Fitting a minibinder to a Halomonas nuclease superfamily protein

How does a small helical protein hold on to a surface that mixes positive charges, negative charges and aromatic rings? Charged groups give up water reluctantly and need a partner in return, while rings need something of the right shape to lie against. That is the problem posed by this site on a PD-(D/E)XK nuclease superfamily protein from Halomonas.

The target sequence is: MTLSQALEASAHHPFTGALDTAVHSLIDRDRYLLGNARVNERALSFRLALHLQAQLPDWDVDCEYNGWNTPCHAMKHVVTPTHAAATEARTIYPDIAVHRRDTGHNLALIEVVKSESRFGHHQDVKKLKAYKAQMGYEFALLLTLGVGVDAGTHHVEVIV

The starting binder, 64 residues with two helices, is: PLTKEQLIEELNDKFDHRAYMDEEFLDNLKKKGMSDKDVEKIRKKLKAQAKEAYDEDLAIILKD

Structure prediction before any mutation:
Amino acid sequence: MTLSQALEASAHHPFTGALDTAVHSLIDRDRYLLGNARVNERALSFRLALHLQAQLPDWDVDCEYNGWNTPCHAMKHVVTPTHAAATEARTIYPDIAVHRRDTGHNLALIEVVKSESRFGHHQDVKKLKAYKAQMGYEFALLLTLGVGVDAGTHHVEVIV
Amino acid sequence: PLTKEQLIEELNDKFDHRAYMDEEFLDNLKKKGMSDKDVEKIRKKLKAQAKEAYDEDLAIILKD
Repeated sequence: MTLSQALEASAHHPFTGALDTAVHSLIDRDRYLLGNARVNERALSFRLALHLQAQLPDWDVDCEYNGWNTPCHAMKHVVTPTHAAATEARTIYPDIAVHRRDTGHNLALIEVVKSESRFGHHQDVKKLKAYKAQMGYEFALLLTLGVGVDAGTHHVEVIV
Repeated sequence: PLTKEQLIEELNDKFDHRAYMDEEFLDNLKKKGMSDKDVEKIRKKLKAQAKEAYDEDLAIILKD
């Protein structure tokens, strides 16, 4: 399934093209990393974020965004002493967040996994759903990058 | 394909990193004025959530 097919009728949003270009740039320019089945997923997330930031100059592309600085007021109680609000908002640390810091404009969450990782899918889906709903991101995606013998392939799952 | 031992090594690295990120989050709550007692309650909840997630992923690896 192509990235455009995965993003449905809203595939015409500029983010879709930016992400497609970033993924292909990573596959083309970072092939050495993808050839190693033991490559750290965080290294792949960094490379994707770098390529994606180049495509989205008006957005902030952050790795491992902790959520404590989110401008979205739906979770404003994080800075107040209510334990439930603090823990409910912090059950995930997205690999990549695309947003405008301090503005409440939240565009996308991306979790990056490598093709050799055969665990954690259910948890990744659950976390993306929760974070998207709680923080108001427009897109939530699970991106699988082929590594080792699968280097150069990718798959996108849209989380609704 | 990765062996079960290699997958467990990657799982351990994932959860070591998560523990670091959880502690950074807790430190930020402290900086924003949350009491040590309240931070400790949240730490216990985060550790319980992480343990549950780890055990689930480990079970998936060992099933293969």

Every structure here, and every gain, loss or lack of change, is a computational estimate and not a measurement. Each design is made from the incumbent, the best design so far, and its substitutions are kept only if it becomes the new incumbent. Residues belong to the binder unless marked as the target's.

Q: What does L7->I + R18->N + N28->G do to the starting binder?

A: Predicted affinity decreases, and the starting binder stays the incumbent. All three positions are in the first helix. L7 grazes the target's E116, R118 and F119, R18 grazes target T91, and N28 rests against target W68. The variant cannot be placed reliably on the target, so its contacts cannot tell us which substitution is responsible.

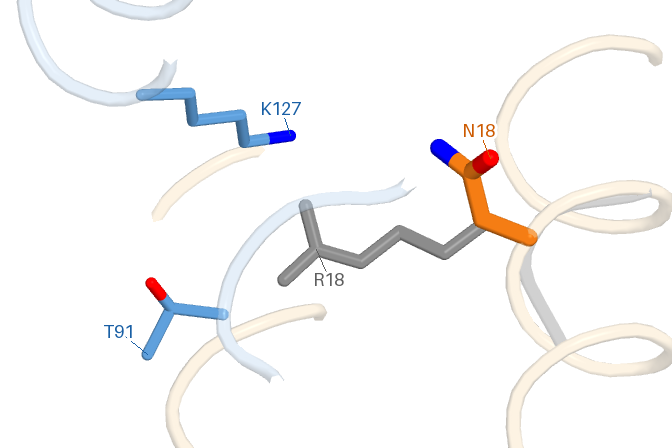
R18->N laid onto the incumbent's pose near target T91 and K127, with the old side chain gray, the new one orange and target residues blue. The close-ups each come from a single predicted structure, whose polar contacts are dashed; a bond that most other predictions lack is treated as absent in the text.

Q: How does E10->Q + R18->S + M21->Q fare?

A: It is predicted to destabilize the complex severely, leaving no dependable bound model. In the first helix, E10 forms salt bridges with the target's R38 and K114, and M21 lies against target Y93. Glutamine removes the charge from one and makes the other more polar, and either change could be costly.

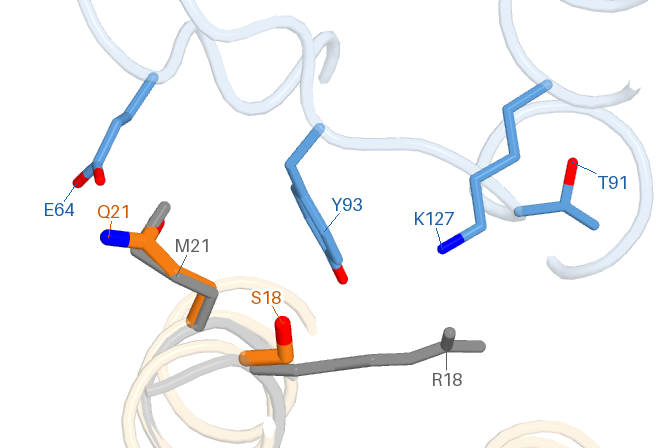
M21->Q + R18->S overlaid on the incumbent's pose, with target E64, T91, Y93 and K127.

Q: What about D13->Y + K14->Y + H17->Y + M34->T?

A: Predicted binding is greatly reduced. Midway along the incumbent's first helix, D13 hydrogen-bonds to target N40 and pairs with target R42, while H17 lies against that arginine and hydrogen-bonds to target E64. K14 has only glancing contact, and loop residue M34 nothing steady. The variant's placement is uncertain, but bulky tyrosines probably suit this polar patch poorly.

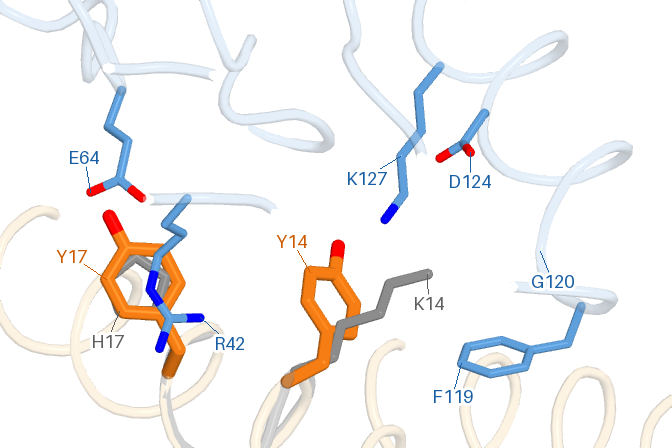
H17->Y + K14->Y in the incumbent's pose, with target R42, E64, F119, G120, D124 and K127.

Q: What follows from E24->M + K32->Q + I42->V?

A: Predicted binding is essentially unchanged, and the incumbent stays. Position 24 has no lasting contact either way. Position 32 trades a light touch on target W68 for one on target M75, and position 42 brushes target A86 and now target H83 too. Elsewhere, F25 shifts from target Y93 to target A86. The substituted residues seem to have had little to lose.

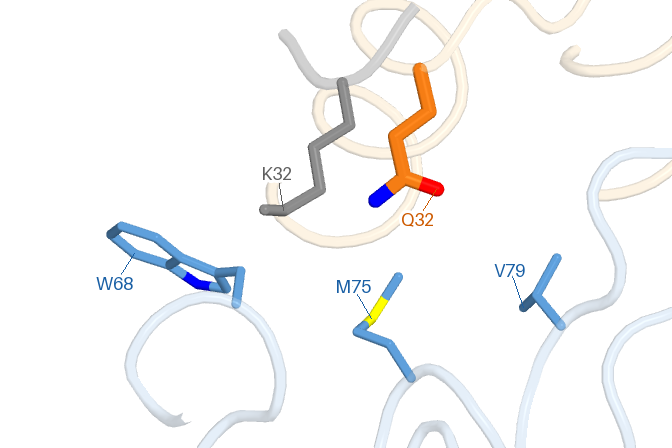
K32->Q with target W68, M75 and V79.

Q: And Q6->L + R18->S + L29->Y + E56->V?

A: This design is predicted to be very harmful. Q6 leans on target R38, whereas R18, L29 and E56 only skim the surface. The variant has no trustworthy bound structure, and those modest earlier contacts do not explain so large a loss.

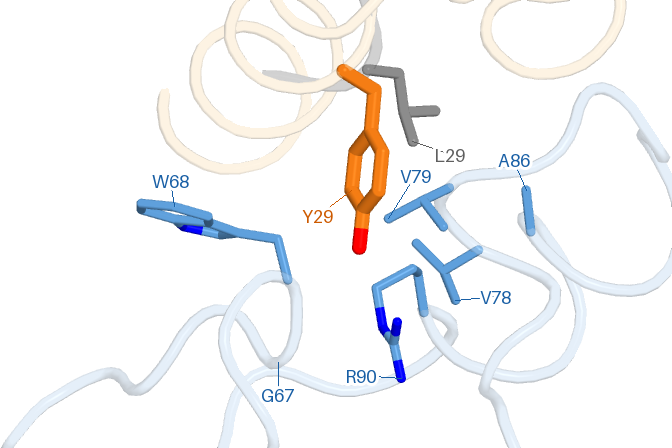
L29->Y superimposed on the incumbent's pose, with target G67, W68, V78, V79, A86 and R90.

Q: What happens with Q6->E + L7->Q + F25->H + N28->G?

A: Predicted affinity increases, and this design becomes the incumbent. E6 stays against target R38 and adds a salt bridge to it, while Q7 settles onto target R118. Where F25 lay against target Y93, H25 hydrogen-bonds to target N66 and rests on target W68. G28 gives up that tryptophan and only brushes target N69. Histidine offers both a flat ring and hydrogen-bonding nitrogens, which plausibly suits this mixed patch, but the four substitutions share the credit.

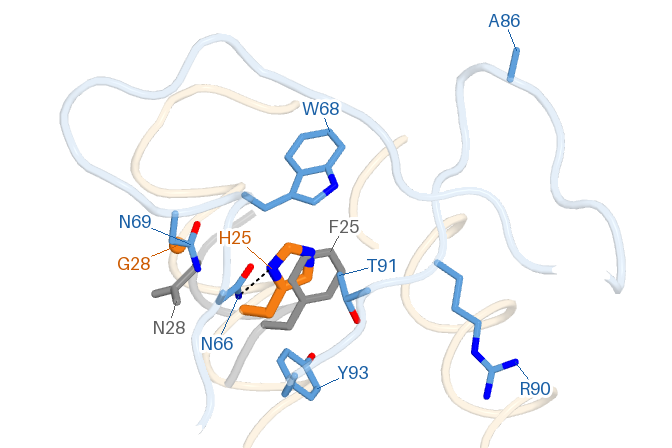
F25->H + N28->G with target N66, W68, N69, A86, R90, T91 and Y93.

Q: How does E10->M + L11->F + E56->F compare with this incumbent?

A: It is predicted to weaken binding sharply, and no clear binding mode emerges. Methionine cannot replace the salt bridges from E10 to the target's R38 and K114, nor phenylalanine the hydrogen bond that E56, in the second helix, now makes to target Q123. L11 already fits against target F119, where a larger ring may crowd it.

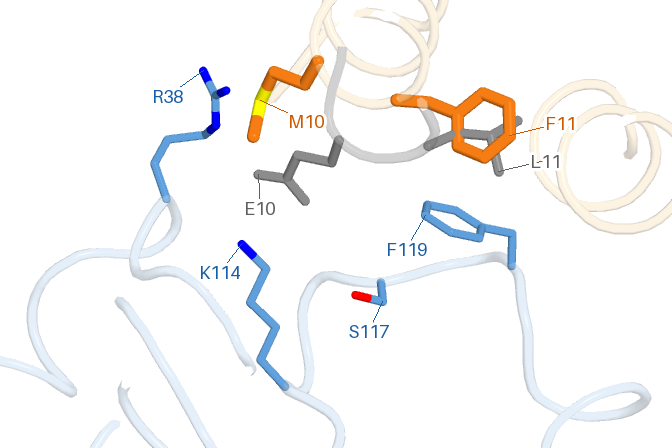
E10->M + L11->F laid onto the incumbent's pose, with target R38, K114, S117 and F119.

Q: What would you expect of Q7->M + K41->L + D57->P + D64->I?

A: Predicted affinity decreases steeply, and the bound arrangement is unresolved. D57 sits against target F119 and hydrogen-bonds to the backbone of target G120. Proline removes the carboxylate and may distort the second helix. Q7's fit against target R118 is also at stake, whereas K41 and D64 have little or no contact.

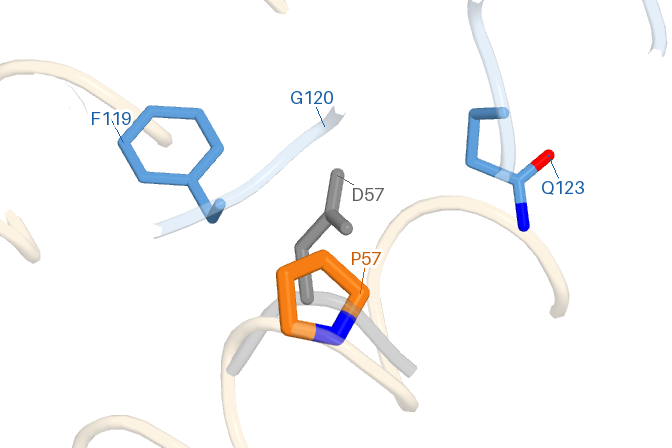
D57->P in the incumbent's pose, with target F119, G120 and Q123.

Q: Where does G28->Q + L29->Y + K45->Y + Q49->D lead?

A: It is predicted to destabilize the complex. Locally it looks attractive: Y29 lies against the target's W68 and M75 where leucine had only faint contacts, and D49 gains a salt bridge to target R90. Q28 and Y45 add little. Elsewhere, however, D22 loses its hydrogen bond to target Y93, so the new contacts may come at the expense of the existing fit.

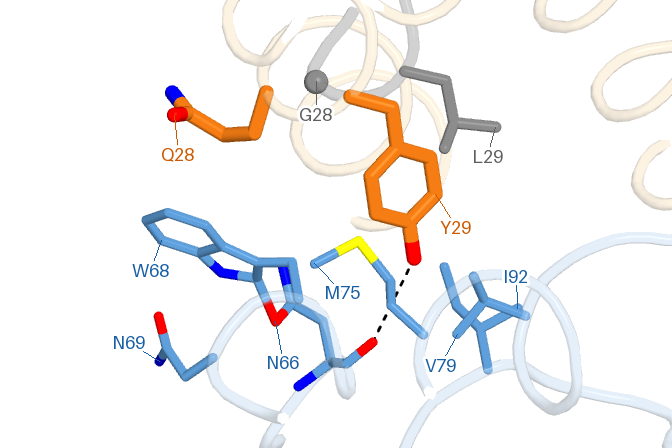
L29->Y + G28->Q with target N66, W68, N69, M75, V79 and I92.

Q: What is the effect of L2->Y + L11->F + H25->Y?

A: Predicted binding is much reduced. L2, in the opening loop, nestles against the target's R38 and E116, L11 against target F119, and H25 by the target's N66 and W68. Each gets a larger aromatic side chain. Crowding is a reasonable guess, though the variant's model is too uncertain to show it.

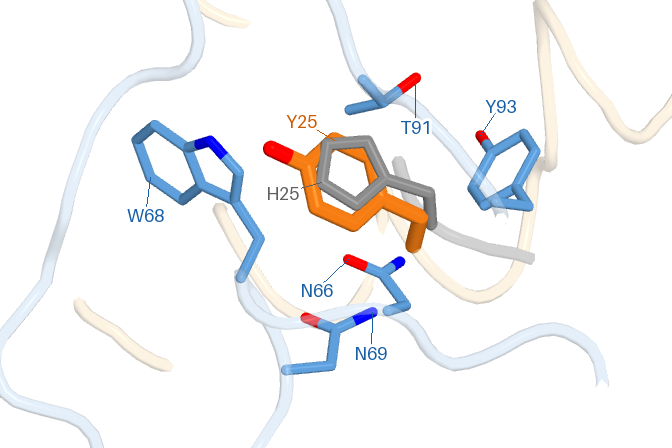
H25->Y overlaid on the incumbent's pose, with target N66, W68, N69, T91 and Y93.

Q: How about H17->F + K32->N + D57->N?

A: The combination is predicted to be highly harmful, with no settled position on the target. Phenylalanine keeps a ring at position 17 but cannot hydrogen-bond to target E64. Asparagine may be too short for the backbone of the target's W68 and T70, which K32 now reaches, and at position 57 it removes the charge beside target G120.

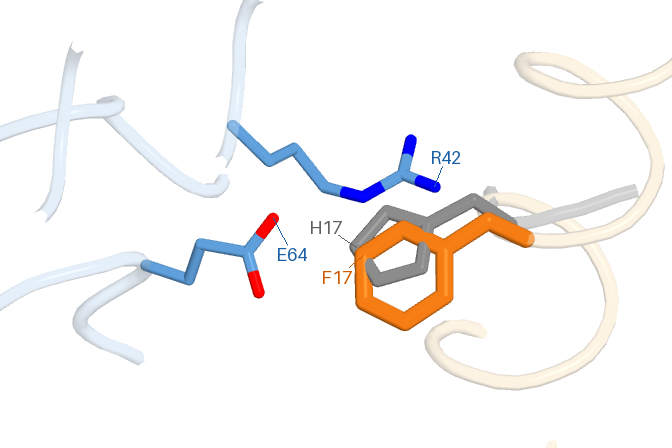
H17->F in the incumbent's pose, with target R42 and E64.

Q: What comes of E10->V + L11->Q + H25->V + G28->L?

A: A large decrease in affinity is predicted. Valine can supply neither E10's salt bridges nor H25's hydrogen bond to target N66. Glutamine makes the partner of target F119 polar, and leucine adds bulk near target N69. Without a credible bound model, any of these could be the cause.

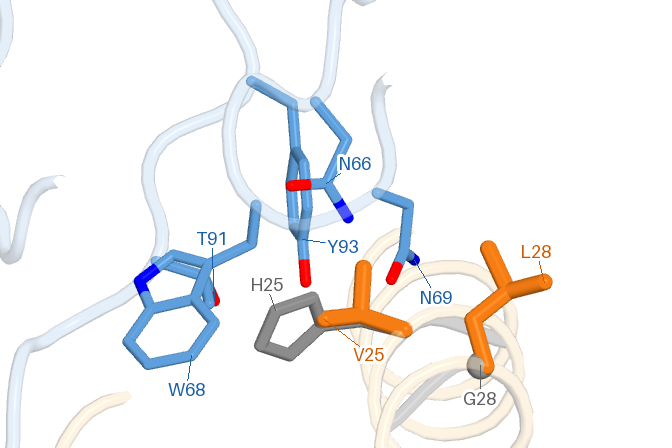
H25->V + G28->L laid onto the incumbent's pose, with target N66, W68, N69, T91 and Y93.

Q: What does E6->D + L11->F + G28->S + L46->T do?

A: It is predicted to weaken binding greatly, and its placement is unreliable. D6 keeps the charge that paired with target R38, with less reach, while G28 and L46 have only marginal contacts. Every design containing L11->F has fared very badly, which suggests that target F119 prefers leucine, although that substitution never appears alone.

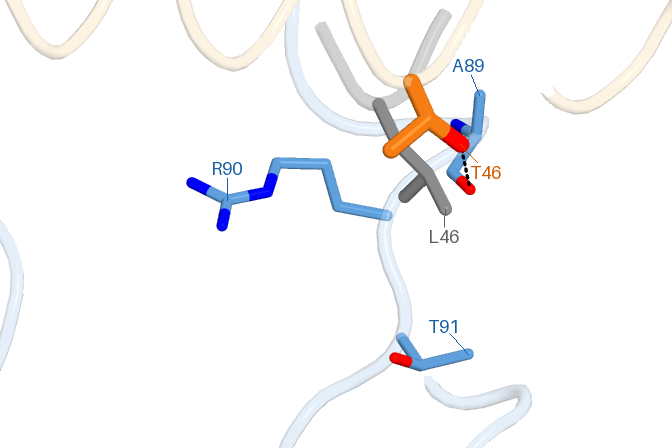
L46->T with target A89, R90 and T91.

Q: How does R18->Q + L29->K + K32->Q + Q49->I turn out?

A: Predicted binding is reduced. Q18 removes a positive charge near target R90, I49 rests on that arginine, and K29 hydrogen-bonds to target H77. Against this, Q32 loses the lysine's hold on the target's W68, N69 and T70, and M21 and D22 lose their hydrogen bonds to target Y93. These losses apparently outweigh the gains. K32->Q was part of a design predicted to be harmless earlier, when the lysine scarcely reached the target.

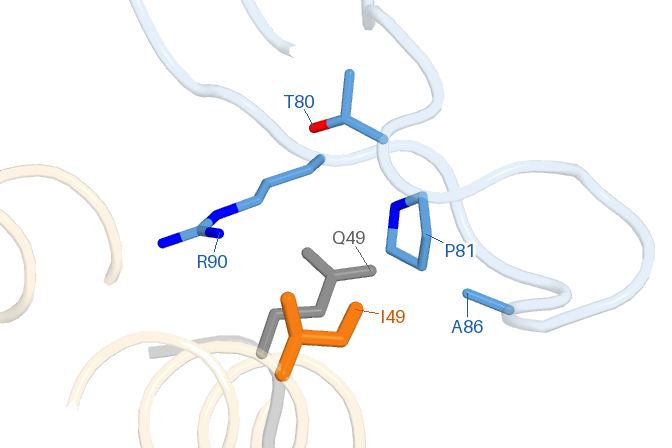
Q49->I with target T80, P81, A86 and R90.

Q: And L2->H + Q7->Y + L11->Y + K45->H?

A: This is predicted to destabilize the complex strongly. K45 has no regular partner, but L2, Q7 and L11 line the target loop carrying E116, R118 and F119. Rigid rings may fit that loop poorly, though the variant yields no firm structure to check.

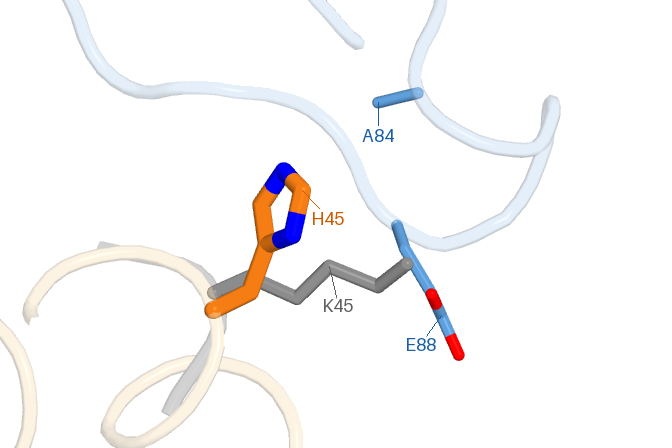
K45->H superimposed on the incumbent's pose, with target A84 and E88.

Q: What should we expect from Q7->V + R18->W + L29->I?

A: Predicted affinity decreases markedly, and the new contacts cannot be assigned. Valine shortens the side chain lying against target R118, tryptophan adds bulk near target R90, and isoleucine replaces a leucine that hardly meets the target. Valine and isoleucine also branch close to the backbone, which might unsettle the first helix.

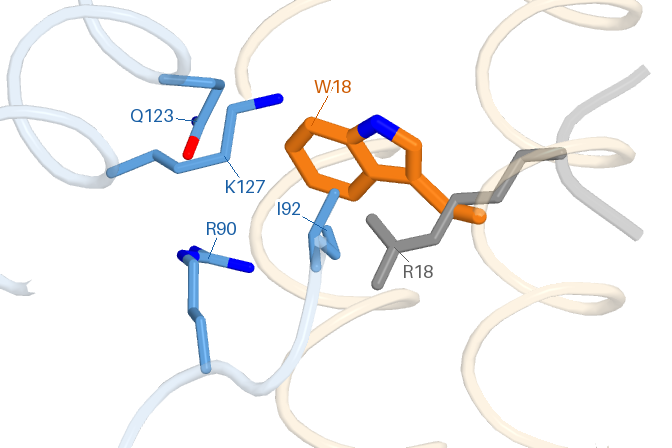
R18->W with target R90, I92, Q123 and K127.

Q: What happens with K4->D + E10->D + F15->Y?

A: It is predicted to strengthen binding and becomes the incumbent. K4 had no steady partner, whereas D4 forms a salt bridge with target R118. D10 keeps the bridges to the target's R38 and K114 and now lies against target F119, while Y15 just grazes target Q123. Elsewhere, K14 pairs with target D124, and I61 gains a backbone hydrogen bond to target R118. Better charge matching is a likely reason, though no substitution is isolated.

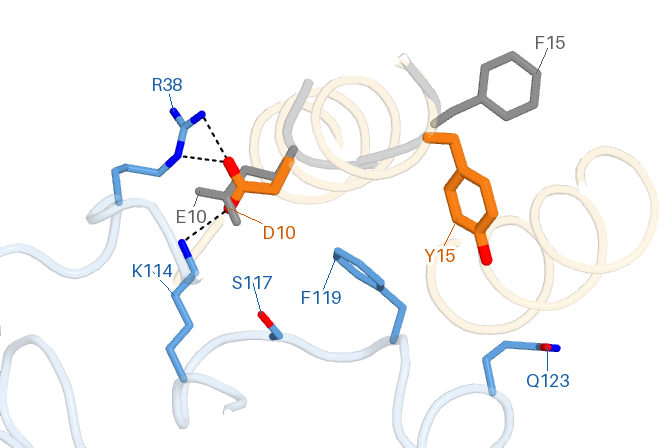
E10->D + F15->Y with target R38, K114, S117, F119 and Q123.

Q: How does D4->Q + D13->V + L46->H compare?

A: Predicted binding is drastically reduced, with no convincing bound arrangement. The design removes the charges that pair D4 with target R118 and D13 with target R42, along with D13's means of hydrogen-bonding to target N40. It also puts a polar ring where L46 now rests on the target's A89 and T91. The lost acids are plausible culprits.

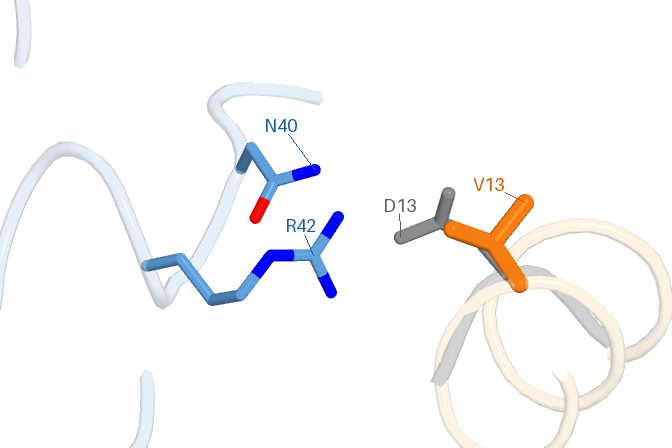
D13->V in the incumbent's pose, with target N40 and R42.

Q: What does I42->Y + L46->V + D57->S do?

A: These second-helix substitutions are predicted to be harmful, so the incumbent stays. Position 42 remains peripheral, and the shorter V46 no longer holds the target's A89 and T91. S57 stays against target F119 but loses the hydrogen bond to target G120, and H25 loses its bond to target N66. Reach seems to matter along this helix.

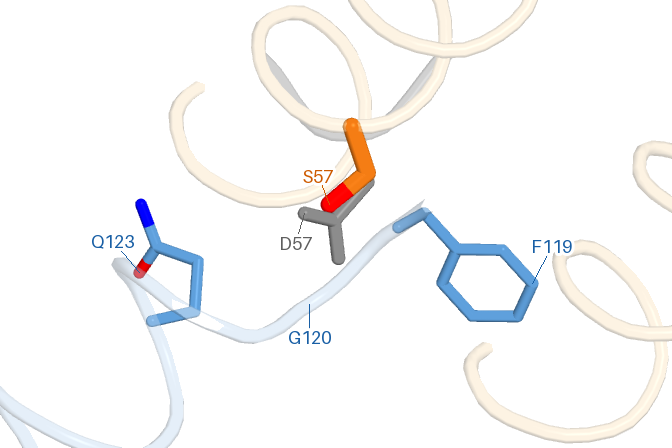
D57->S with target F119, G120 and Q123.

The best design overall carries K4->D + Q6->E + L7->Q + E10->D + F15->Y + F25->H + N28->G. Its predicted binding is greatly improved over the start, and its interface is modelled with confidence.

Its sequence is: PLTDEEQIEDLNDKYDHRAYMDEEHLDGLKKKGMSDKDVEKIRKKLKAQAKEAYDEDLAIILKD

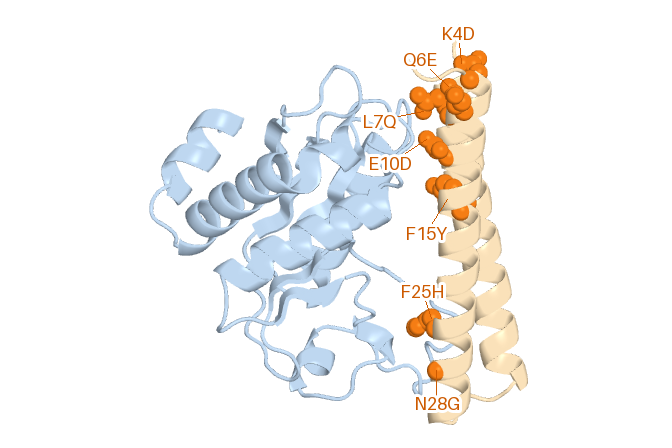
The final complex, with the target pale blue, the binder pale orange and the side chains that differ from the start as orange spheres.

What, then, does this target want? The predictions favor an acidic face on the first helix: D4 for target R118, E6 and E9 by target R38, aspartate or glutamate at position 10 for the target's R38 and K114, and D13 for the target's N40 and R42. K14 supplies the opposite charge for target D124. Along the target loop from E116 to G120, they favor aliphatic side chains at L2, L11 and I61, with Q7 and D57 hydrogen-bonding to the target's backbone.

Farther along, they favor rings that can also hydrogen-bond, with H17 at target E64 and H25 at the target's N66 and W68. M21 and D22 hold target Y93, K32 reaches target N69, L46 covers the target's A89 and T91, and A53 and E56 meet target Q123.

The predictions disfavor designs that neutralize positions 10, 13 or 57, put aromatic rings at 2 or 11, or replace either histidine. Designs that change R18 or L29 also fare worse, for reasons the contacts leave unclear. Because the substitutions always come in groups, each preference is an inference, but together they favor matching the target's charges and preserving existing hydrogen bonds over adding hydrophobic bulk.